Designing a nanobody against a PoNi domain protein

The target is a PoNi C-terminal domain-containing protein from Pseudoalteromonas. The site considered here combines helices and loops, with both nonpolar and charged side chains.

Target sequence: MDGQIDAVGSPNINRYIYTLWWLALLQACDVAPAHIQEVLDVIGERGKDTLLDNVAIALGDNDRPISPTLYYPEIYQNLSLTFTVPNEQKPDLLNQFAQNWYSKLENLADWHDNHNCECEFEYTDYYIGYWCFELALTANVLKIHKESLEDSVYIPIDLIR

Starting nanobody: DVQLVESGGGLVNPGGSLRLSCAASGRTVSDYHMGWFRQAPGKEREFVVAILANGKTPDAVSLEGRFTISRDNAKNTVYLQINSLRPEDTAVYYCASQRGADAYYLDDDEWYDYWGQGTLVTVSS

Backbone model:
């Protein structure tokens, strides 16, 4: 079971989310582009996922191909589309993504059919509302102003420039 | 402290060439995105060309291919080669270093946090 790709050849959803969060935090901390490229080289997966490919290009991996395949479209479609729609439509997509963030993450464990993930969410842990880092990453690389985003507990507004 | 110092400007005839230099200290030029901008008298500052930390130069308006960016990592220096100079190329040329890793907005001067003092290029008419 370990290292198993999900039913459609996708990587494990937790690794996918962690990868995006890793990049988001590197950007938020103004890590030098050369060091981000080293992280992208370790991540690999060039040409395998639409969202990762678009994010990587925006972070300086400019010769990277963009896959037509998105590993988790049910979760990430609106975030991925933000890269291709006209600028005036981008905030609405981010707001829609944020609105559904909590529900989609809660269903992650259920969606994976009681997976062997040791994700022990206790009653006192509301990680979802504080951890939409991939939204902040997308807003920053696309210069979407935080003033155009809805007031949501799921949007880490302090990470948006 | 990060410091960028341009040099190599001067008076040139139309059709001539110049190579501008940008010596950096306090920051390694191969770690960050670097750009050249210019400002003609009475005009807003405009983007010329950029080089990414990975050494690549994304497709950008190159003013008909007359401007080429390069760098020498051993000297921690970025260069701008200007060929086929025209009177409208008369401007103060600035070297700049981007704070973040944003490769989509290399042409946006608001994303650059360190700037040189500039070097004047004058193309005689």
């Amino acid at each position: 079971m370990d290292g198993q790709i999900d039913a459609v050849g996708s990587p494990n959803i937790n690794r996918y989310i962690y990868t995006l969060w890793w990049l988001a935090l590197l950007q938020a901390c103004d890590v030098a582009p050369a060091h981000i490229q080293e992280v992208l080289d370790v991540i690999g997966e060039r040409g395998k996922d639409t969202l990762l490919d678009n994010v990587a290009i925006a972070l300086g991996d400019n010769d990277r191909p963009i896959s037509p395949t998105l590993y988790y479209p049910e979760i990430y479609q609106n975030l991925s589309l933000t890269f291709t729609v006209p600028n005036e439509q981008k905030p609405d997509l981010l707001n829609q993504f944020a609105q559904n963030w909590y529900s989609k993450l809660e269903n992650l464990a259920d969606w994976h059919d009681n997976h062997n993930c040791e994700c022990e969410f206790e009653y006192t842990d509301y990680y979802i509302g504080y951890w939409c880092f991939e939204l902040a990453l997308t807003a920053n690389v696309l210069k979407i102003h935080k003033e155009s985003l809805e007031d949501s507990v799921y949007i880490p507004i302090d990470l948006i420039r | 402290d990060v410091q960028l110092v341009e040099s190599g400007g001067g008076l040139v005839n139309p059709g001539g060439s110049l190579r501008l230099s940008c010596a950096a200290s306090g920051r390694t030029v191969s770690d960050y995105h670097m750009g050249w901008f210019r400002q003609a008298p009475g005009k807003e500052r405009e983007f010329v060309v950029a080089i990414l930390a990975n050494g690549k130069t994304p497709d950008a308006v190159s003013l008909e291919g007359r401007f080429t960016i390069s760098r020498d990592n051993a000297k921690n220096t970025v260069y701008l080669q200007i060929n086929s100079l025209r009177p409208e190329d008369t401007a103060v040329y600035y070297c700049a270093s981007q704070r973040g890793a944003d490769a989509y907005y290399l042409d946006d001067d608001e994303w650059y946090d360190y700037w040189g003092q500039g070097t004047l290029v004058t193309v005689s008419s």

All structures and binding effects here are computed, and none is measured. Residues are numbered sequentially along each chain. Each trial changes the template, meaning the best binder so far. The starting nanobody has no reliably predicted position on the target.

In trial 1, with lysine 56 to asparagine, predicted association seems to improve greatly. The binder now settles into place, and Asn56, in its CDR2 loop, hydrogen bonds to target Asn62 and Asp63. A short amide that both donates and accepts hydrogen bonds probably suits this polar loop better than a long lysine. This variant becomes the template.

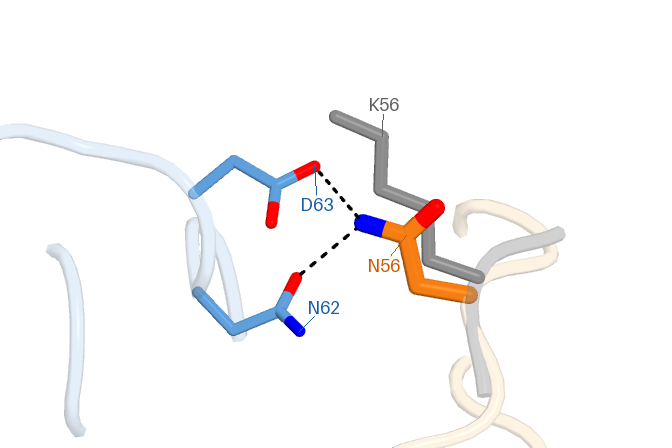
Lysine 56 to asparagine, with the old side chain gray, the new one orange, and target Asn62 and Asp63 blue. Dashes in these pictures mark polar contacts in a single prediction; the text goes by what most predictions agree on, which may be fewer bonds.

Trial 2 combines aspartate 31 to tyrosine, tyrosine 104 to leucine and tryptophan 111 to tyrosine, and the variant is predicted to associate far less readily. In the template, CDR1 Asp31 meets target Ala34. In CDR3, Tyr104 hydrogen bonds to target Asn54 and lies against Ile57, Ala58, Phe83 and Leu142, while binder Trp111 rests on target Lys143 and Arg161. The variant cannot be placed reliably, and no single change can be blamed.

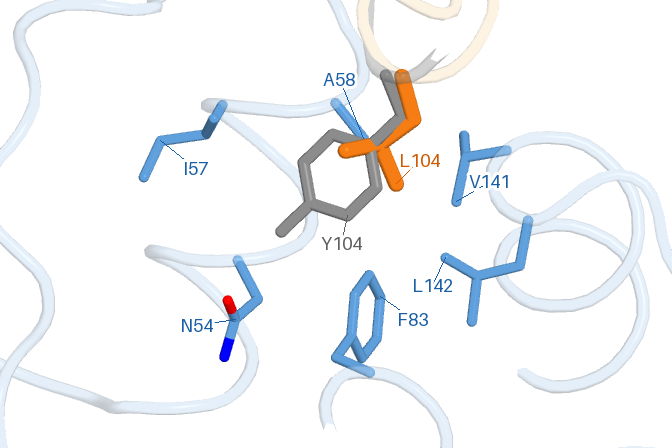
Tyrosine 104 to leucine, overlaid on the template pose near target Asn54, Ile57, Ala58, Phe83 and Leu142.

In trial 3, with histidine 33 to phenylalanine and arginine 99 to asparagine, computed binding comes out about equal to the template's. In CDR1, Phe33 keeps the histidine's contact with target Pro33 and also reaches Gly60. In CDR3, Asn99 trades a salt bridge to target Asp30 for a hydrogen bond, and removes a positive charge near target Arg161. Gains and losses may cancel, and the template stays.

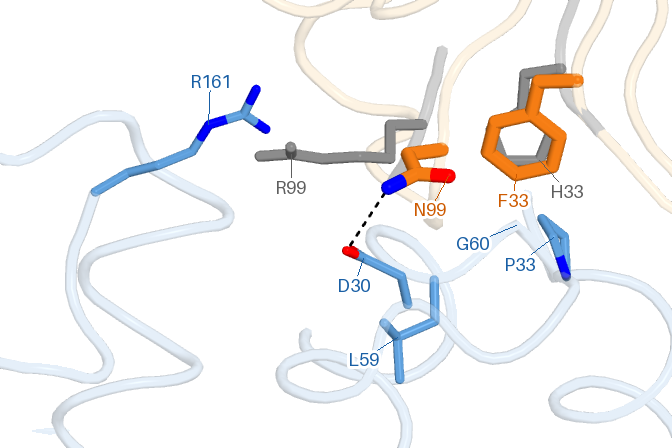
Histidine 33 to phenylalanine and arginine 99 to asparagine, with target Asp30, Pro33, Gly60 and Arg161.

In trial 4, with aspartate 31 to tyrosine alone, the binder is expected to bind far worse. Asp31 touches target Ala34 and shares a backbone hydrogen bond with it. Tyrosine could in principle keep that bond, so the contacts do not explain why the variant loses its defined pose.

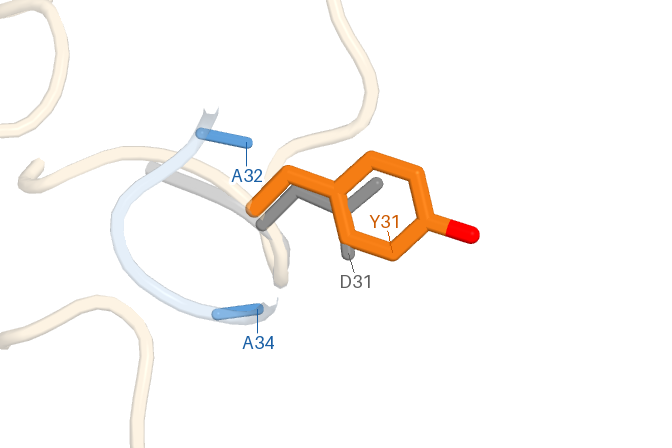
Aspartate 31 to tyrosine, overlaid on the template pose near target Ala32 and Ala34.

In trial 5, with leucine 52, asparagine 56 and tryptophan 111 each changed to tyrosine, modelled association seems to deteriorate sharply. Binder Leu52 and Asn56 both lie against target Asn62, and Trp111 against target Lys143 and Arg161. No dependable pose remains. Two new rings may crowd CDR2 and cost the asparagine's hydrogen bonds, though the effects cannot be separated.

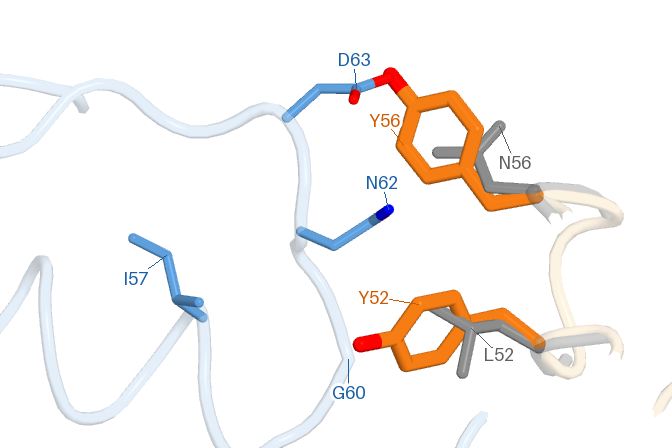
Leucine 52 and asparagine 56 to tyrosine, overlaid on the template pose near target Gly60, Asn62 and Asp63.

Trial 6 pairs aspartate 31 to asparagine with tyrosine 32 to arginine, and predicted association is much weaker. These CDR1 neighbours normally cover target Ala32, Pro33 and Ala34, but the variant has no clear placement. A charged arginine may suit that nonpolar patch less than a ring does, although either change could be responsible.

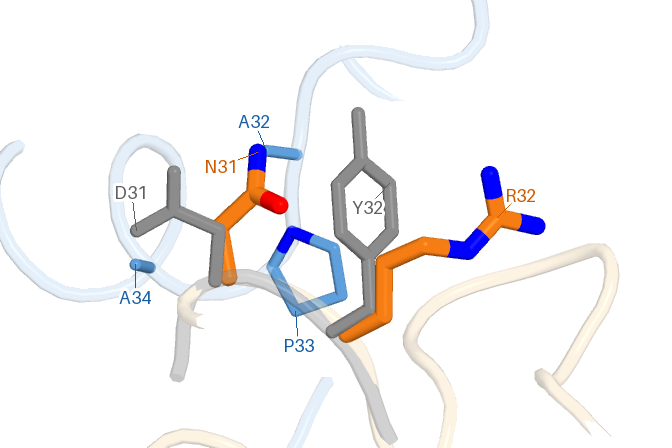
Aspartate 31 to asparagine and tyrosine 32 to arginine, overlaid on the template pose near target Ala32, Pro33 and Ala34.

In trial 7, with proline 58 to arginine, arginine 99 to tryptophan and aspartate 108 to glutamate, computed binding comes out far weaker. In the template, CDR2 Pro58 grazes target Asn62, while CDR3 Arg99 and Asp108 form salt bridges with target Asp30 and Lys143 respectively. Disturbed charge pairs or a loosened backbone could underlie the variant's uncertain pose.

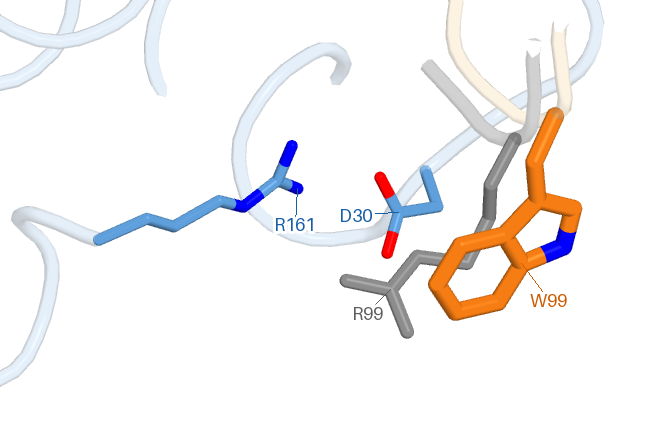
Arginine 99 to tryptophan, with target Asp30 and Arg161.

In trial 8, with leucine 52 to tyrosine alone, the modelled binder plausibly binds far worse. Leucine rests against target Asn62, whereas the tyrosine variant finds no convincing position. There is probably too little room for the ring, and this change could suffice to explain trial 5.

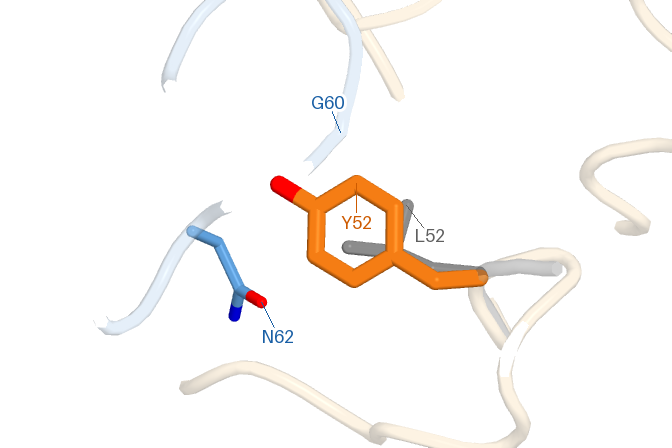
Leucine 52 to tyrosine, overlaid on the template pose near target Gly60 and Asn62.

In trial 9, with aspartate 31 to serine, predicted association seems to deteriorate greatly. The pose that holds CDR1 against target Ala34 is no longer reliable. Since a small replacement fares as poorly as a large one, bulk alone is an unlikely cause. The template remains that of trial 1.

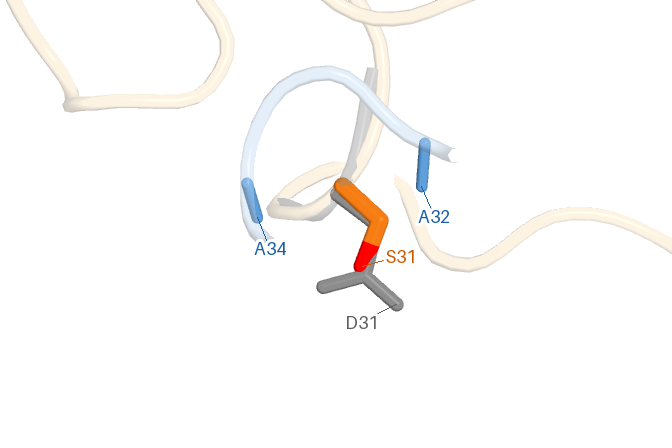
Aspartate 31 to serine, overlaid on the template pose near target Ala32 and Ala34.

Trial 10 joins arginine 99 to asparagine with tyrosine 104 to leucine, and the variant is predicted to associate more readily. Asn99 touches target Asp30 without the former salt bridge. Leu104 retains only target Ala58 from the tyrosine's contacts, and binder Asp113 loses its salt bridge to target Arg161. These losses do not explain a gain. Relief of repulsion between binder Arg99 and target Arg161 may help, but trial 3 removes the same charge without net benefit. Neither change is isolated, and both enter the template.

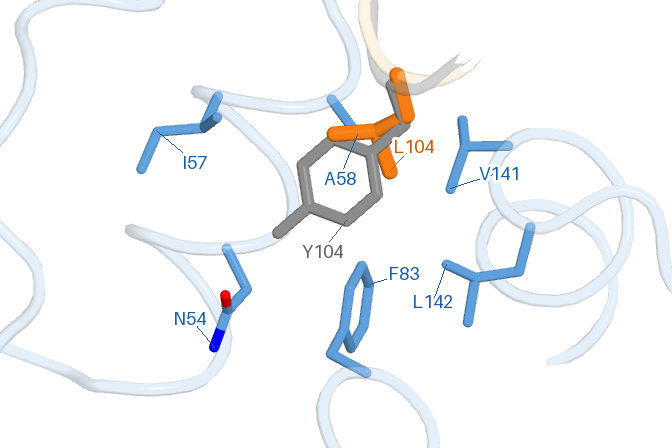
Tyrosine 104 to leucine, with target Asn54, Ile57, Ala58, Phe83 and Leu142.

In trial 11, with alanine 103 to isoleucine, computed binding comes out far weaker than the template's. Ala103, in CDR3, shares a backbone hydrogen bond with target Ala58, and the variant lacks a trustworthy pose. The loop, in this sequence, may struggle to accommodate a branched side chain.

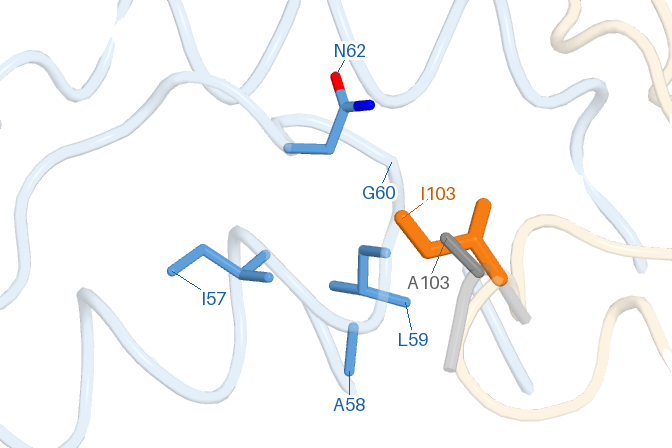
Alanine 103 to isoleucine, with target Ile57, Ala58, Leu59, Gly60 and Asn62.

In trial 12, with glutamine 98 to proline, aspartate 102 to valine and alanine 103 to isoleucine, the binder is expected to bind far better. Val102 sits against target Val141, which the aspartate only brushes. Ile103 keeps the backbone bond and adds contact with target Ile57 and Ala58. Binder Leu104 moves from target Ala58 to Leu142 and Lys143, and binder Leu52 gains target Gly60, while binder Tyr105 and Trp111 lose target Leu142 and Lys143 respectively.

A more hydrophobic CDR3 probably suits these nonpolar helical surfaces. Neither residue at binder position 98 makes a lasting contact, though proline may shape the loop. Given trial 11, the isoleucine appears to need one or both accompanying changes. All three enter the template.

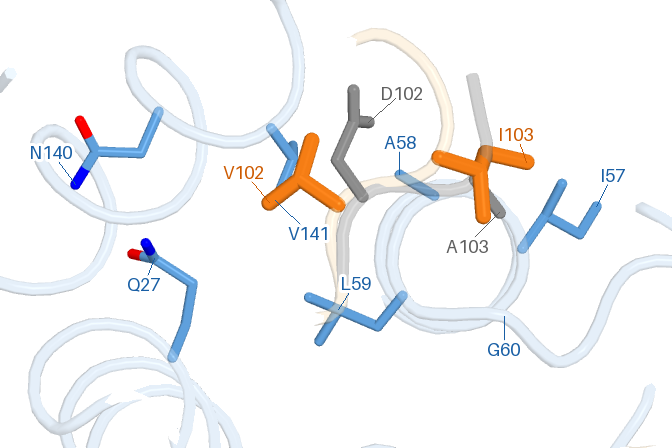
Aspartate 102 to valine and alanine 103 to isoleucine, with target Ile57, Ala58 and Val141.

In trial 13, with aspartate 31 to tyrosine, predicted association seems to hold. Tyr31 keeps both the backbone bond and the contact with target Ala34. The contrast with trial 4 suggests that the remodelled CDR3 makes this position more forgiving. The template keeps its aspartate.

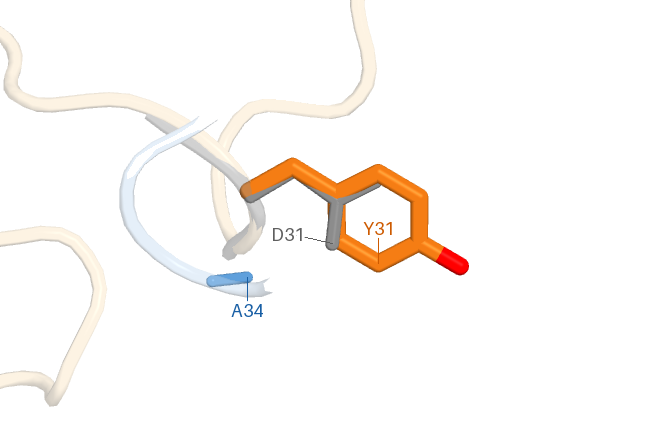
Aspartate 31 to tyrosine, with target Ala34.

Trial 14 changes aspartate 107 to tryptophan, and the variant is predicted to associate less readily. Asp107, in CDR3, lightly touches target Lys143, whereas tryptophan finds no consistent partner. The change may exchange a weak charge attraction for an exposed ring, and it is not kept.

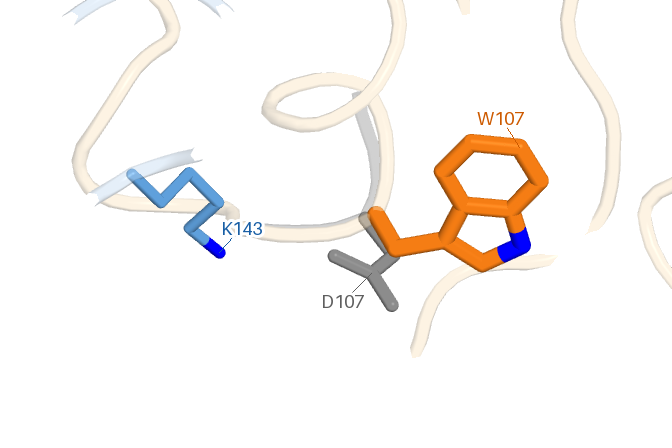
Aspartate 107 to tryptophan, with target Lys143.

In trial 15, with serine 30 to arginine and alanine 53 to isoleucine, computed binding comes out far weaker. In CDR1, Arg30 loses the serine's faint contact with target Ala34. In CDR2, Ile53 presses on target Pro33 and Ala34, which alanine only skims. The binder shifts, separating its Leu52 from target Gly60 and Asn62 and its Tyr105 from target Arg161. The isoleucine may act as a wedge, though the arginine could contribute.

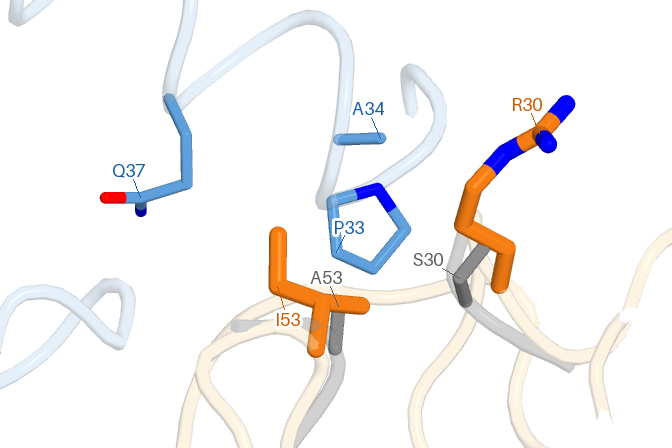
Serine 30 to arginine and alanine 53 to isoleucine, with target Pro33, Ala34 and Gln37.

The best design overall comes from trial 12 and carries Asn56, Pro98, Asn99, Val102, Ile103 and Leu104. It has a confidently modelled interface and is predicted to bind far better than the start.

Final sequence: DVQLVESGGGLVNPGGSLRLSCAASGRTVSDYHMGWFRQAPGKEREFVVAILANGNTPDAVSLEGRFTISRDNAKNTVYLQINSLRPEDTAVYYCASPNGAVILYLDDDEWYDYWGQGTLVTVSS

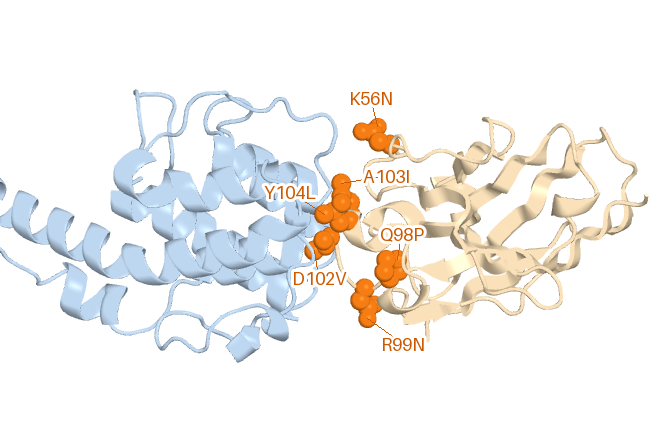
The final complex, with the target pale blue, the binder pale orange and the changed side chains as orange spheres.

For this target, the predictions favor aliphatic side chains at binder positions 102 to 104, facing target Ile57, Ala58, Val141 and Leu142, in a loop that also holds Pro98 and Asn99. Binder Tyr105 and Trp111 lay aromatic rings against target Arg161. In CDR2, they favor leucine at 52 and an amide at 56, which joins binder Asn54 in hydrogen bonding to the loop around target Asn62. Binder Asp31, Tyr32 and His33 cover the patch around target Pro33.

The predictions disfavor lysine at binder position 56, tyrosine at 52, tryptophan at 107, and added bulk at 30 and 53 together. Replacing Asp31 or introducing Ile103 depends on the rest of the binder, so each needs judging in the design that will carry it.